The target is the DUF3850 domain-containing protein of Enterococcus avium, possibly a single domain of it.

Target sequence: MIDMQQVPSIHKLKVKSDKFNLIKSGYLKFWITENRDNFNIKDLVCISEFTNGLETGRELQVQISYISRYAQRDNYIVFGFDICGFGD

Starting nanobody, numbered sequentially along the chain: QVQLQESGGGLVQPGGSLRLSCAASGSSVSKFYMGWYRQAPGKQRELVAAISSDGYINYADSVKGRFTISRDNAKNTVYLQMNSLKPEDTAVYYCTAINLREAKMYWGQGTQVTVSS

Computed backbone of the complex, before any changes:
Amino acid sequence: MIDMQQVPSIHKLKVKSDKFNLIKSGYLKFWITENRDNFNIKDLVCISEFTNGLETGRELQVQISYISRYAQRDNYIVFGFDICGFGD
Amino acid sequence: QVQLQESGGGLVQPGGSLRLSCAASGSSVSKFYMGWYRQAPGKQRELVAAISSDGYINYADSVKGRFTISRDNAKNTVYLQMNSLKPEDTAVYYCTAINLREAKMYWGQGTQVTVSS
């Protein structure tokens, strides 16, 4: 899917503040999630911070660099990423 | 609602330079993730360079050190300075604007860059 003709898809991800901070600092470089939206390498993800059920307004922008389904339940993936931007 | 207009493409000899411009209209793109993609005949479209709203920059490995992306939010415009051009840089170059919060992506019409003797 990735290589022939298509541009990157854009995905949204909600994370709690502790994980958001780990991602922002560069310590957490992957995410495990259900692959409902067909994540692909080079896709972009807007990661929004949530606290107590509400968006804080902080966000990170990442680009998927690696995907694996190894040892995952059906329809789950691990994707690795690089930070490519921040938003407020 | 955002329209993107590329300019600056053309024919250039190897080792030459070109500067692409992408003027946005319809809305301010100051908060958008801006980028340049290219597509050579028979190949998939690939990211060349991107610049976030906060100024973080990402380049494809094949263009690092030769290409420079920049943005001028006051002019609602993004640029790609292409130096030391090689025949393998030949492609249609597309400007993109991405509203990551709303997951919307806008494309220009493309401008042809041809690097040939």

All structures and binding effects described here are computed predictions, and none has been measured.

The first variant is Y56L/R101L. The binder's Y56, in CDR2, packs against target C84 and F86, while R101, in CDR3, forms salt bridges with target E55 and E59 and a backbone hydrogen bond to K12. The variant's predicted affinity falls below that of the starting design, which remains the incumbent. No reliable pose emerges. Leucine cannot pair with the glutamates and offers F86 no ring, so either substitution could be responsible.

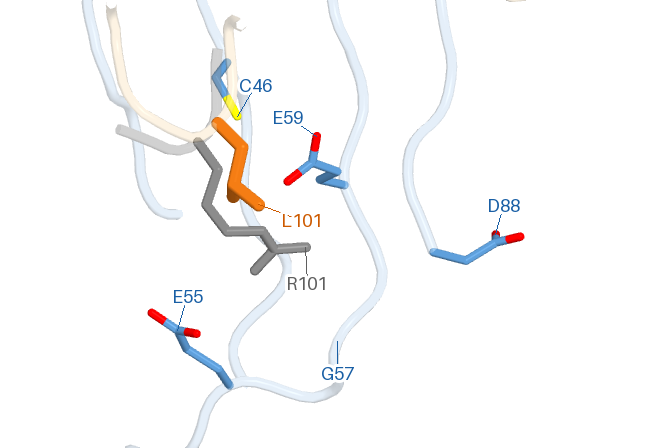
R101L near target E55, E59 and D88, with the old side chain gray, the new one orange and target residues blue. These views use one predicted model apiece and draw its polar contacts as dashes; only those that persist from model to model count as bonds in the text.

Y56W/L100E enlarges the ring beside target C84 and F86 and replaces a CDR3 leucine that contacts target I10, L44 and Q61. This variant is predicted to engage the target far less strongly than the incumbent. Its placement is uncertain, but a carboxylate between hydrophobic side chains and near target E59 is plausibly costly, and tryptophan may fit poorly.

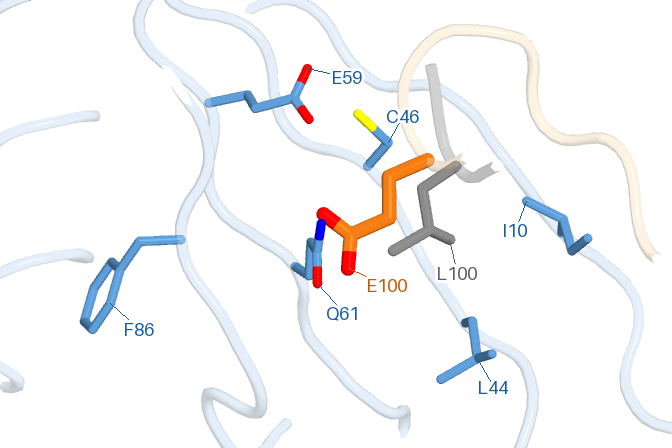
L100E laid onto the incumbent's pose, with target I10, L44, E59 and Q61.

Y56K/I98Y/L100F alters the same two positions along with CDR3 residue I98, which rests on target I10. The predicted effect on affinity is a decline from the incumbent. The complex cannot be modelled with confidence. Two new rings may crowd the surface around I10, although the lysine's effect cannot be separated from theirs.

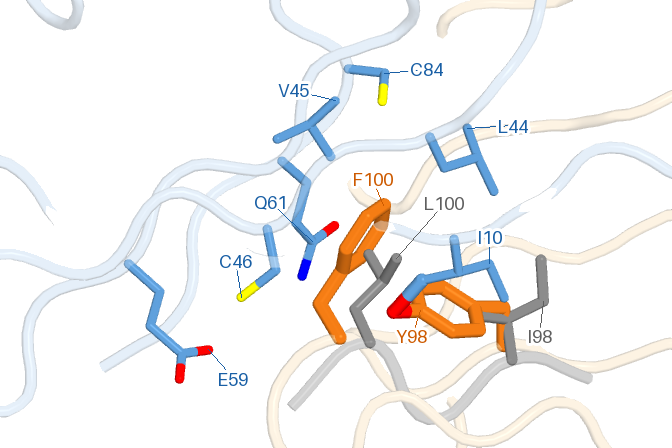
L100F and I98Y with target I10, L44, C46 and Q61.

In D54N/L100H, the residues replaced are a CDR2 aspartate lying against target F86 and the leucine on target I10, L44 and Q61. The model suggests that the pair enhances recognition, and the variant becomes the incumbent. The pose shifts: N54 stays on F86, while H100 packs against target C46 and E59 and hydrogen-bonds to the backbone of I47. The binder's Y33 leaves target L44 for Q61 and G85 and hydrogen-bonds to E59, which loses its salt bridge to binder R101. Histidine probably suits this strand because it can both pack and hydrogen-bond, but removing a negative charge near the target's acidic C-terminus may also help.

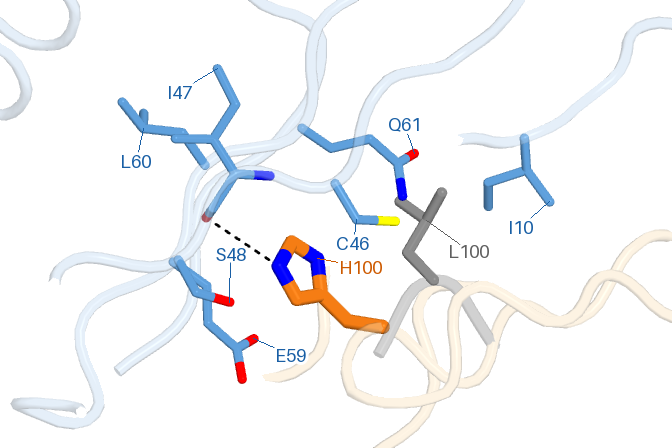
L100H with target C46, I47, E59 and Q61.

N54E/R101K changes the asparagine on target F86 and the arginine whose backbone bonds to target K12. The predicted effect on binding is strongly unfavorable, and no dependable pose is found. Lysine preserves both charge and backbone, so suspicion falls more naturally on a glutamate near target D88, though neither is tested alone.

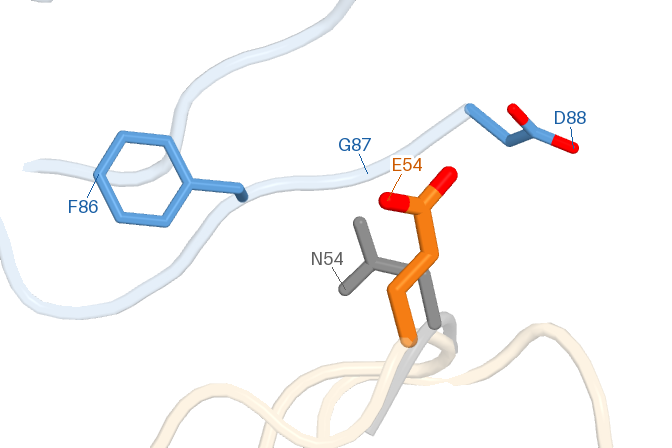
N54E beside target F86, G87 and D88.

Y33M/S52L involves CDR1 and CDR2. Y33 hydrogen-bonds to target E59 and the backbone of F86 and G87, and packs on Q61, G85 and F86. S52 lies against target G85 and F86, bonding to the latter's backbone. Predicted affinity sinks far below the incumbent's. The binding mode is unresolved, but both substitutions remove a hydroxyl, and leucine may be too large so close to the target's main chain.

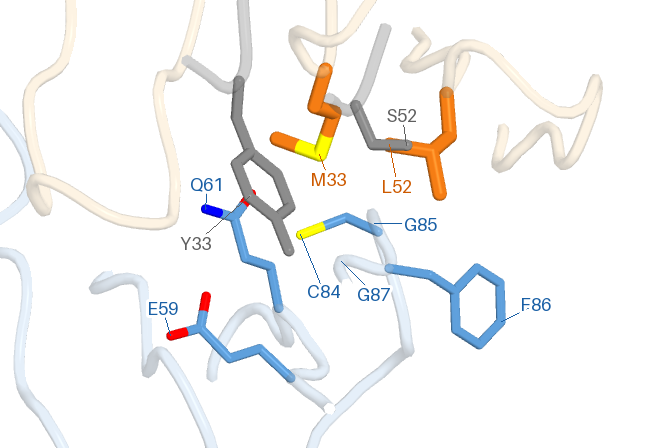
Y33M and S52L with target E59, Q61, G85 and F86.

Y33P/Y56W/I98L replaces that same Y33, the tyrosine covering target C84 to F86, and the isoleucine on target I10. The variant is expected to bind much more weakly than the incumbent and has no trustworthy pose. Proline lacks tyrosine's reach and hydroxyl and may distort CDR1, though the other substitutions could contribute.

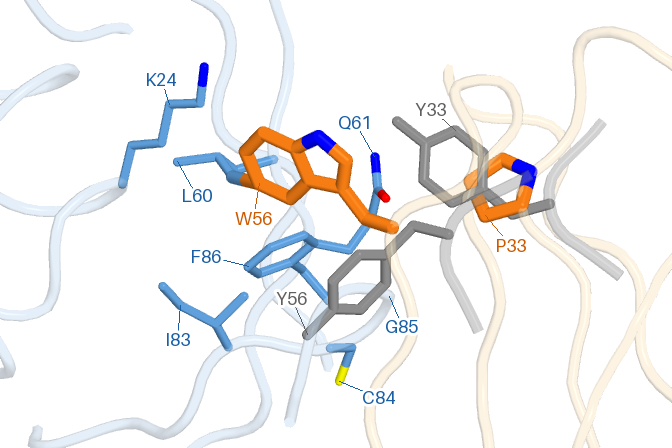
Y33P and Y56W with target Q61, C84, G85 and F86.

A50D/Y56F changes a CDR2 alanine that only grazes target C84, together with the tyrosine on C84, G85 and F86. The affinity prediction is a large decline from the incumbent. Without a credible pose the cause is uncertain. Phenylalanine keeps the ring, so burying an aspartate beside C84 seems the likelier liability.

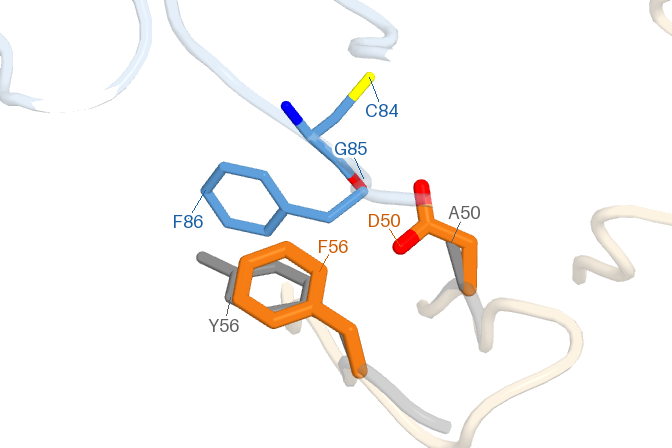
Y56F and A50D laid onto the incumbent's pose, with target C84, G85 and F86.

Y33L/I98T replaces the tyrosine linking target E59 to F86 and G87, and the isoleucine contacting target I10. The model suggests that this greatly hinders recognition, and it cannot place the binder reliably. Like methionine and proline, leucine cannot reproduce the side-chain hydrogen bonds of Y33, which may explain the loss.

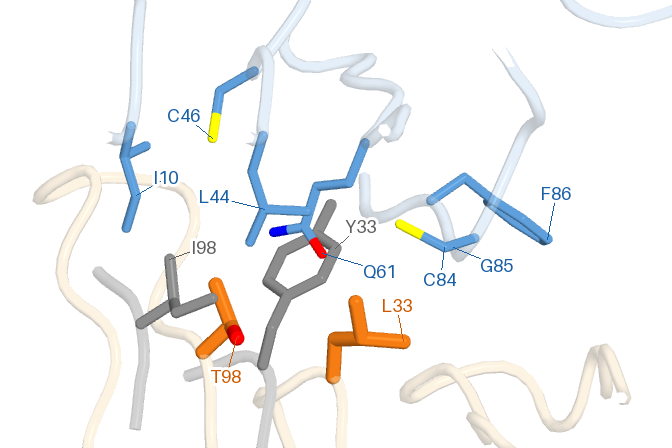
Y33L and I98T with target I10, L44, Q61 and F86.

S53R/Y56R puts arginines in CDR2, in place of a serine that brushes target F86 and G87 and the tyrosine on C84 to F86. The predicted effect is favorable, and this variant becomes the incumbent, retaining N54 and H100. R53 forms salt bridges with target E59 and D88. R56 still packs on F86 but lies near the like charge of target K24. Binder L47 and N58 gain contacts with target C84, and N58 with F86, while Y33 loses target G85 and G87 and framework Y37 loses P8. The new salt bridges plausibly outweigh these costs, although neither arginine is tested alone.

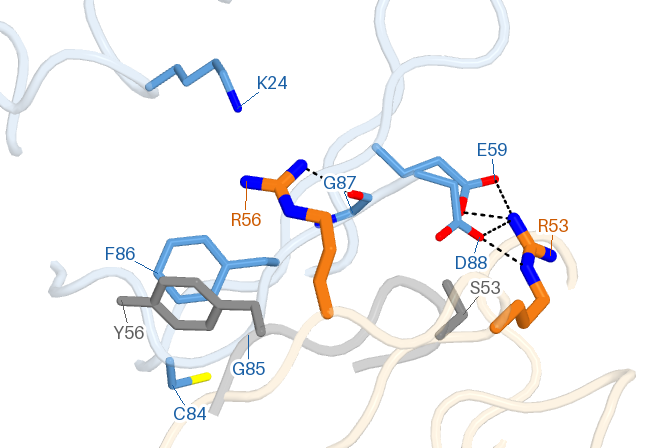
Y56R and S53R with target K24, E59, F86 and D88.

I98T/M105R alters two CDR3 residues. I98 now only skims target I10, L44, C46 and Q61, whereas M105 packs on I10 and L44. Predicted affinity drops far below the incumbent's, with no settled pose. Methionine has the more substantial contacts, and a charged group probably suits their hydrophobic character poorly.

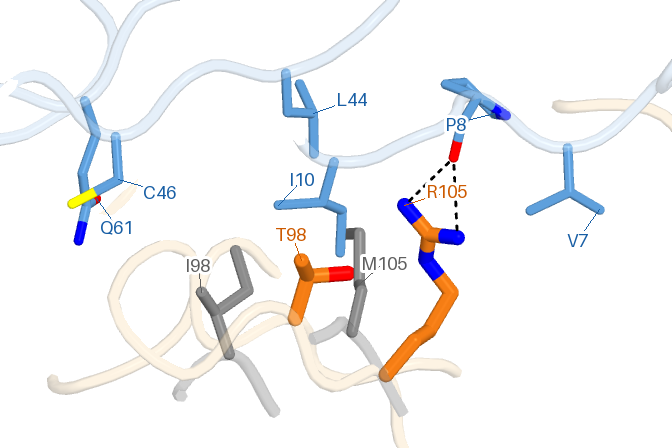
M105R and I98T with target V7, P8, I10 and L44.

R56Y/M105R restores tyrosine where arginine sits between target K24 and F86, and again replaces the methionine on I10 and L44. This variant is predicted to engage the target far less strongly than the incumbent. Its pose is also uncertain. Since tyrosine served at 56 in earlier incumbents, the recurring M105R is the more obvious suspect.

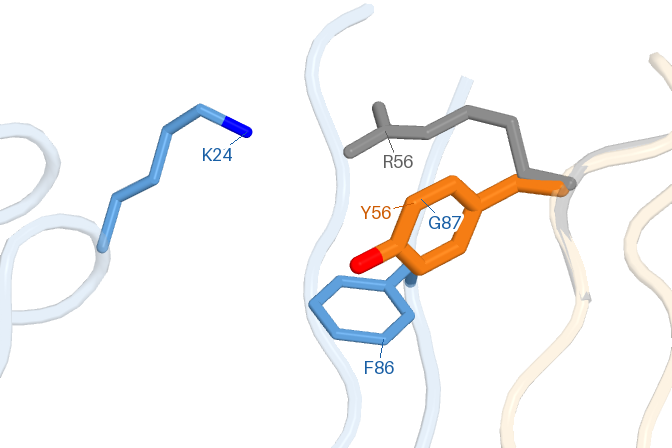
R56Y laid onto the incumbent's pose, with target K24, F86 and G87.

S52G/R56Y/M105R combines those substitutions with removal of the serine side chain, at a position now hydrogen-bonded to target D88. The computed outcome is again a large decline from the incumbent. Here a pose is obtained: G52 scarcely reaches target F86, Y56 covers C84 to F86, and R105 contacts I10 but not L44. Binder Y33 regains target G85, but R53 loses its salt bridge to D88, and L47 and N58 lose contacts with C84. Weaker anchoring at D88 may contribute.

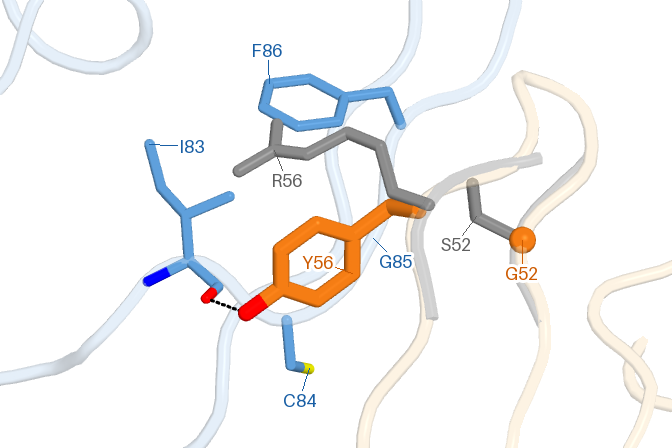
R56Y and S52G with target I83, C84, G85 and F86, the incumbent laid onto the new pose.

S52G/M105R replaces the serine bonded to target D88 and the methionine on I10 and L44, leaving R56 in place. The model suggests that it hinders recognition, though less severely than the preceding variant. G52 again makes only marginal contact with F86, and R105 keeps L44 but loses I10. Binder L47 and A50 move onto target F86 as R56 and N58 leave it, and N58 meets G85. The lost hydrogen bond and reduced hydrophobic packing could both matter. In this background, arginine at 56 fares better than tyrosine.

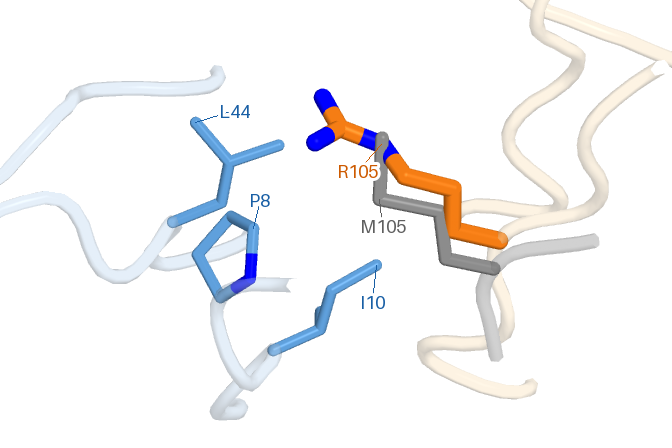
M105R with target P8, I10 and L44.

Y33R/R53T changes both residues paired with target E59 and D88: Y33 hydrogen-bonds to them while packing on Q61 and F86, and R53 forms salt bridges with them. The prediction is strongly unfavorable, and the binder finds no convincing pose. Moving the positive charge to 33 apparently does not compensate for losing the ring there and the long side chain at 53.

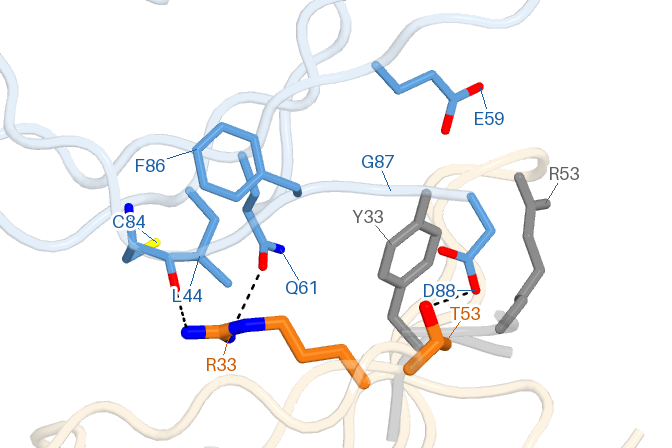
Y33R and R53T with target E59, Q61, F86 and D88.

N54H/I98Q replaces an asparagine that now packs against and hydrogen-bonds to target D88, and the isoleucine loosely touching I10, L44, C46 and Q61. Predicted affinity falls far below the incumbent's. No reliable contacts are available to explain this. Histidine may not match asparagine's bonding geometry, or glutamine may be too long for its site.

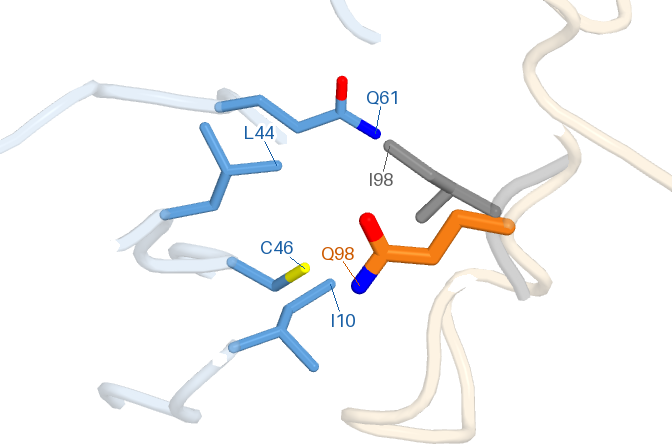
I98Q laid onto the incumbent's pose, with target I10, L44, C46 and Q61.

R53Y/R56Y/I98T replaces the arginine bridging target E59 and D88, the arginine on F86 near K24, and the lightly engaged isoleucine. The variant is predicted to bind more strongly than the incumbent and takes its place. Y53 hydrogen-bonds to target E59 and packs on G87, Y56 covers I83, G85 and F86, and T98 remains peripheral. Binder Y33 recovers target G85 and G87, and S52 bonds to the F86 backbone again, while N58 loses its F86 contact and C84 hydrogen bond, and M105 leaves I10. Rings lying against the glycine-flanked strand, with no repulsion from K24, may outweigh the lost salt bridges. No single substitution can be credited, but R56Y and I98T, both seen in poorer variants, are evidently acceptable in this combination.

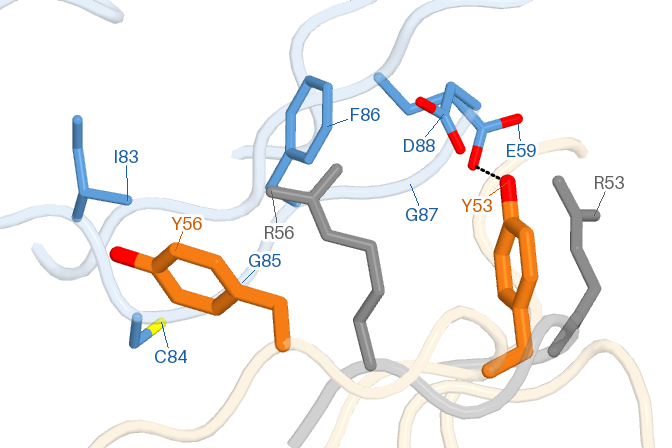
R56Y and R53Y with target E59, I83, G85, F86 and G87.

This last variant is the best overall. It carries S53Y/D54N/I98T/L100H relative to the starting design, has a confidently modelled interface and is predicted to bind far better.

Final sequence: QVQLQESGGGLVQPGGSLRLSCAASGSSVSKFYMGWYRQAPGKQRELVAAISYNGYINYADSVKGRFTISRDNAKNTVYLQMNSLKPEDTAVYYCTATNHREAKMYWGQGTQVTVSS

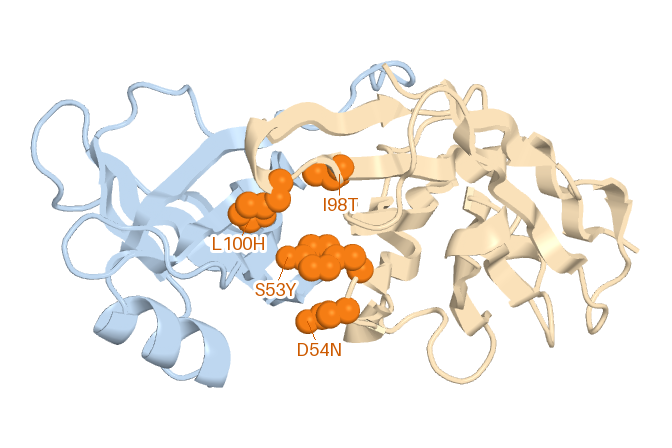
The final complex, with the target pale blue, the binder pale orange and side chains that differ from the start as orange spheres.

The predictions favor a binder that covers target I83 to D88 with aromatic rings and neutral hydrogen-bonding groups. Tyrosine at binder position 33 appears central, joining target E59 and Q61 to that segment. Position 53 favors a long side chain that bonds to E59, either arginine or, in the best design, tyrosine. Position 56 accepts either of these against F86, depending on its neighbors. Small polar S52 and N54 bond to the F86 backbone, N54 also reaches D88, and binder L47 and N58 pack on C84.

In CDR3, the favored design has histidine at 100 to bond with the target's I47 backbone, S48 and Q61, and R101 to hold the target's K12 and E55. Position 98 tolerates isoleucine or threonine. Binder A103 packs on target I10 and K12, and framework Y37 and W107 cover the V7 and P8 patch.

The predictions disfavor variants that replace Y33 or S52, introduce acidic residues at 50, 54 or 100, or place tryptophan at 56 or arginine at 105. Because every variant combines substitutions, each of these preferences is an inference about the individual position.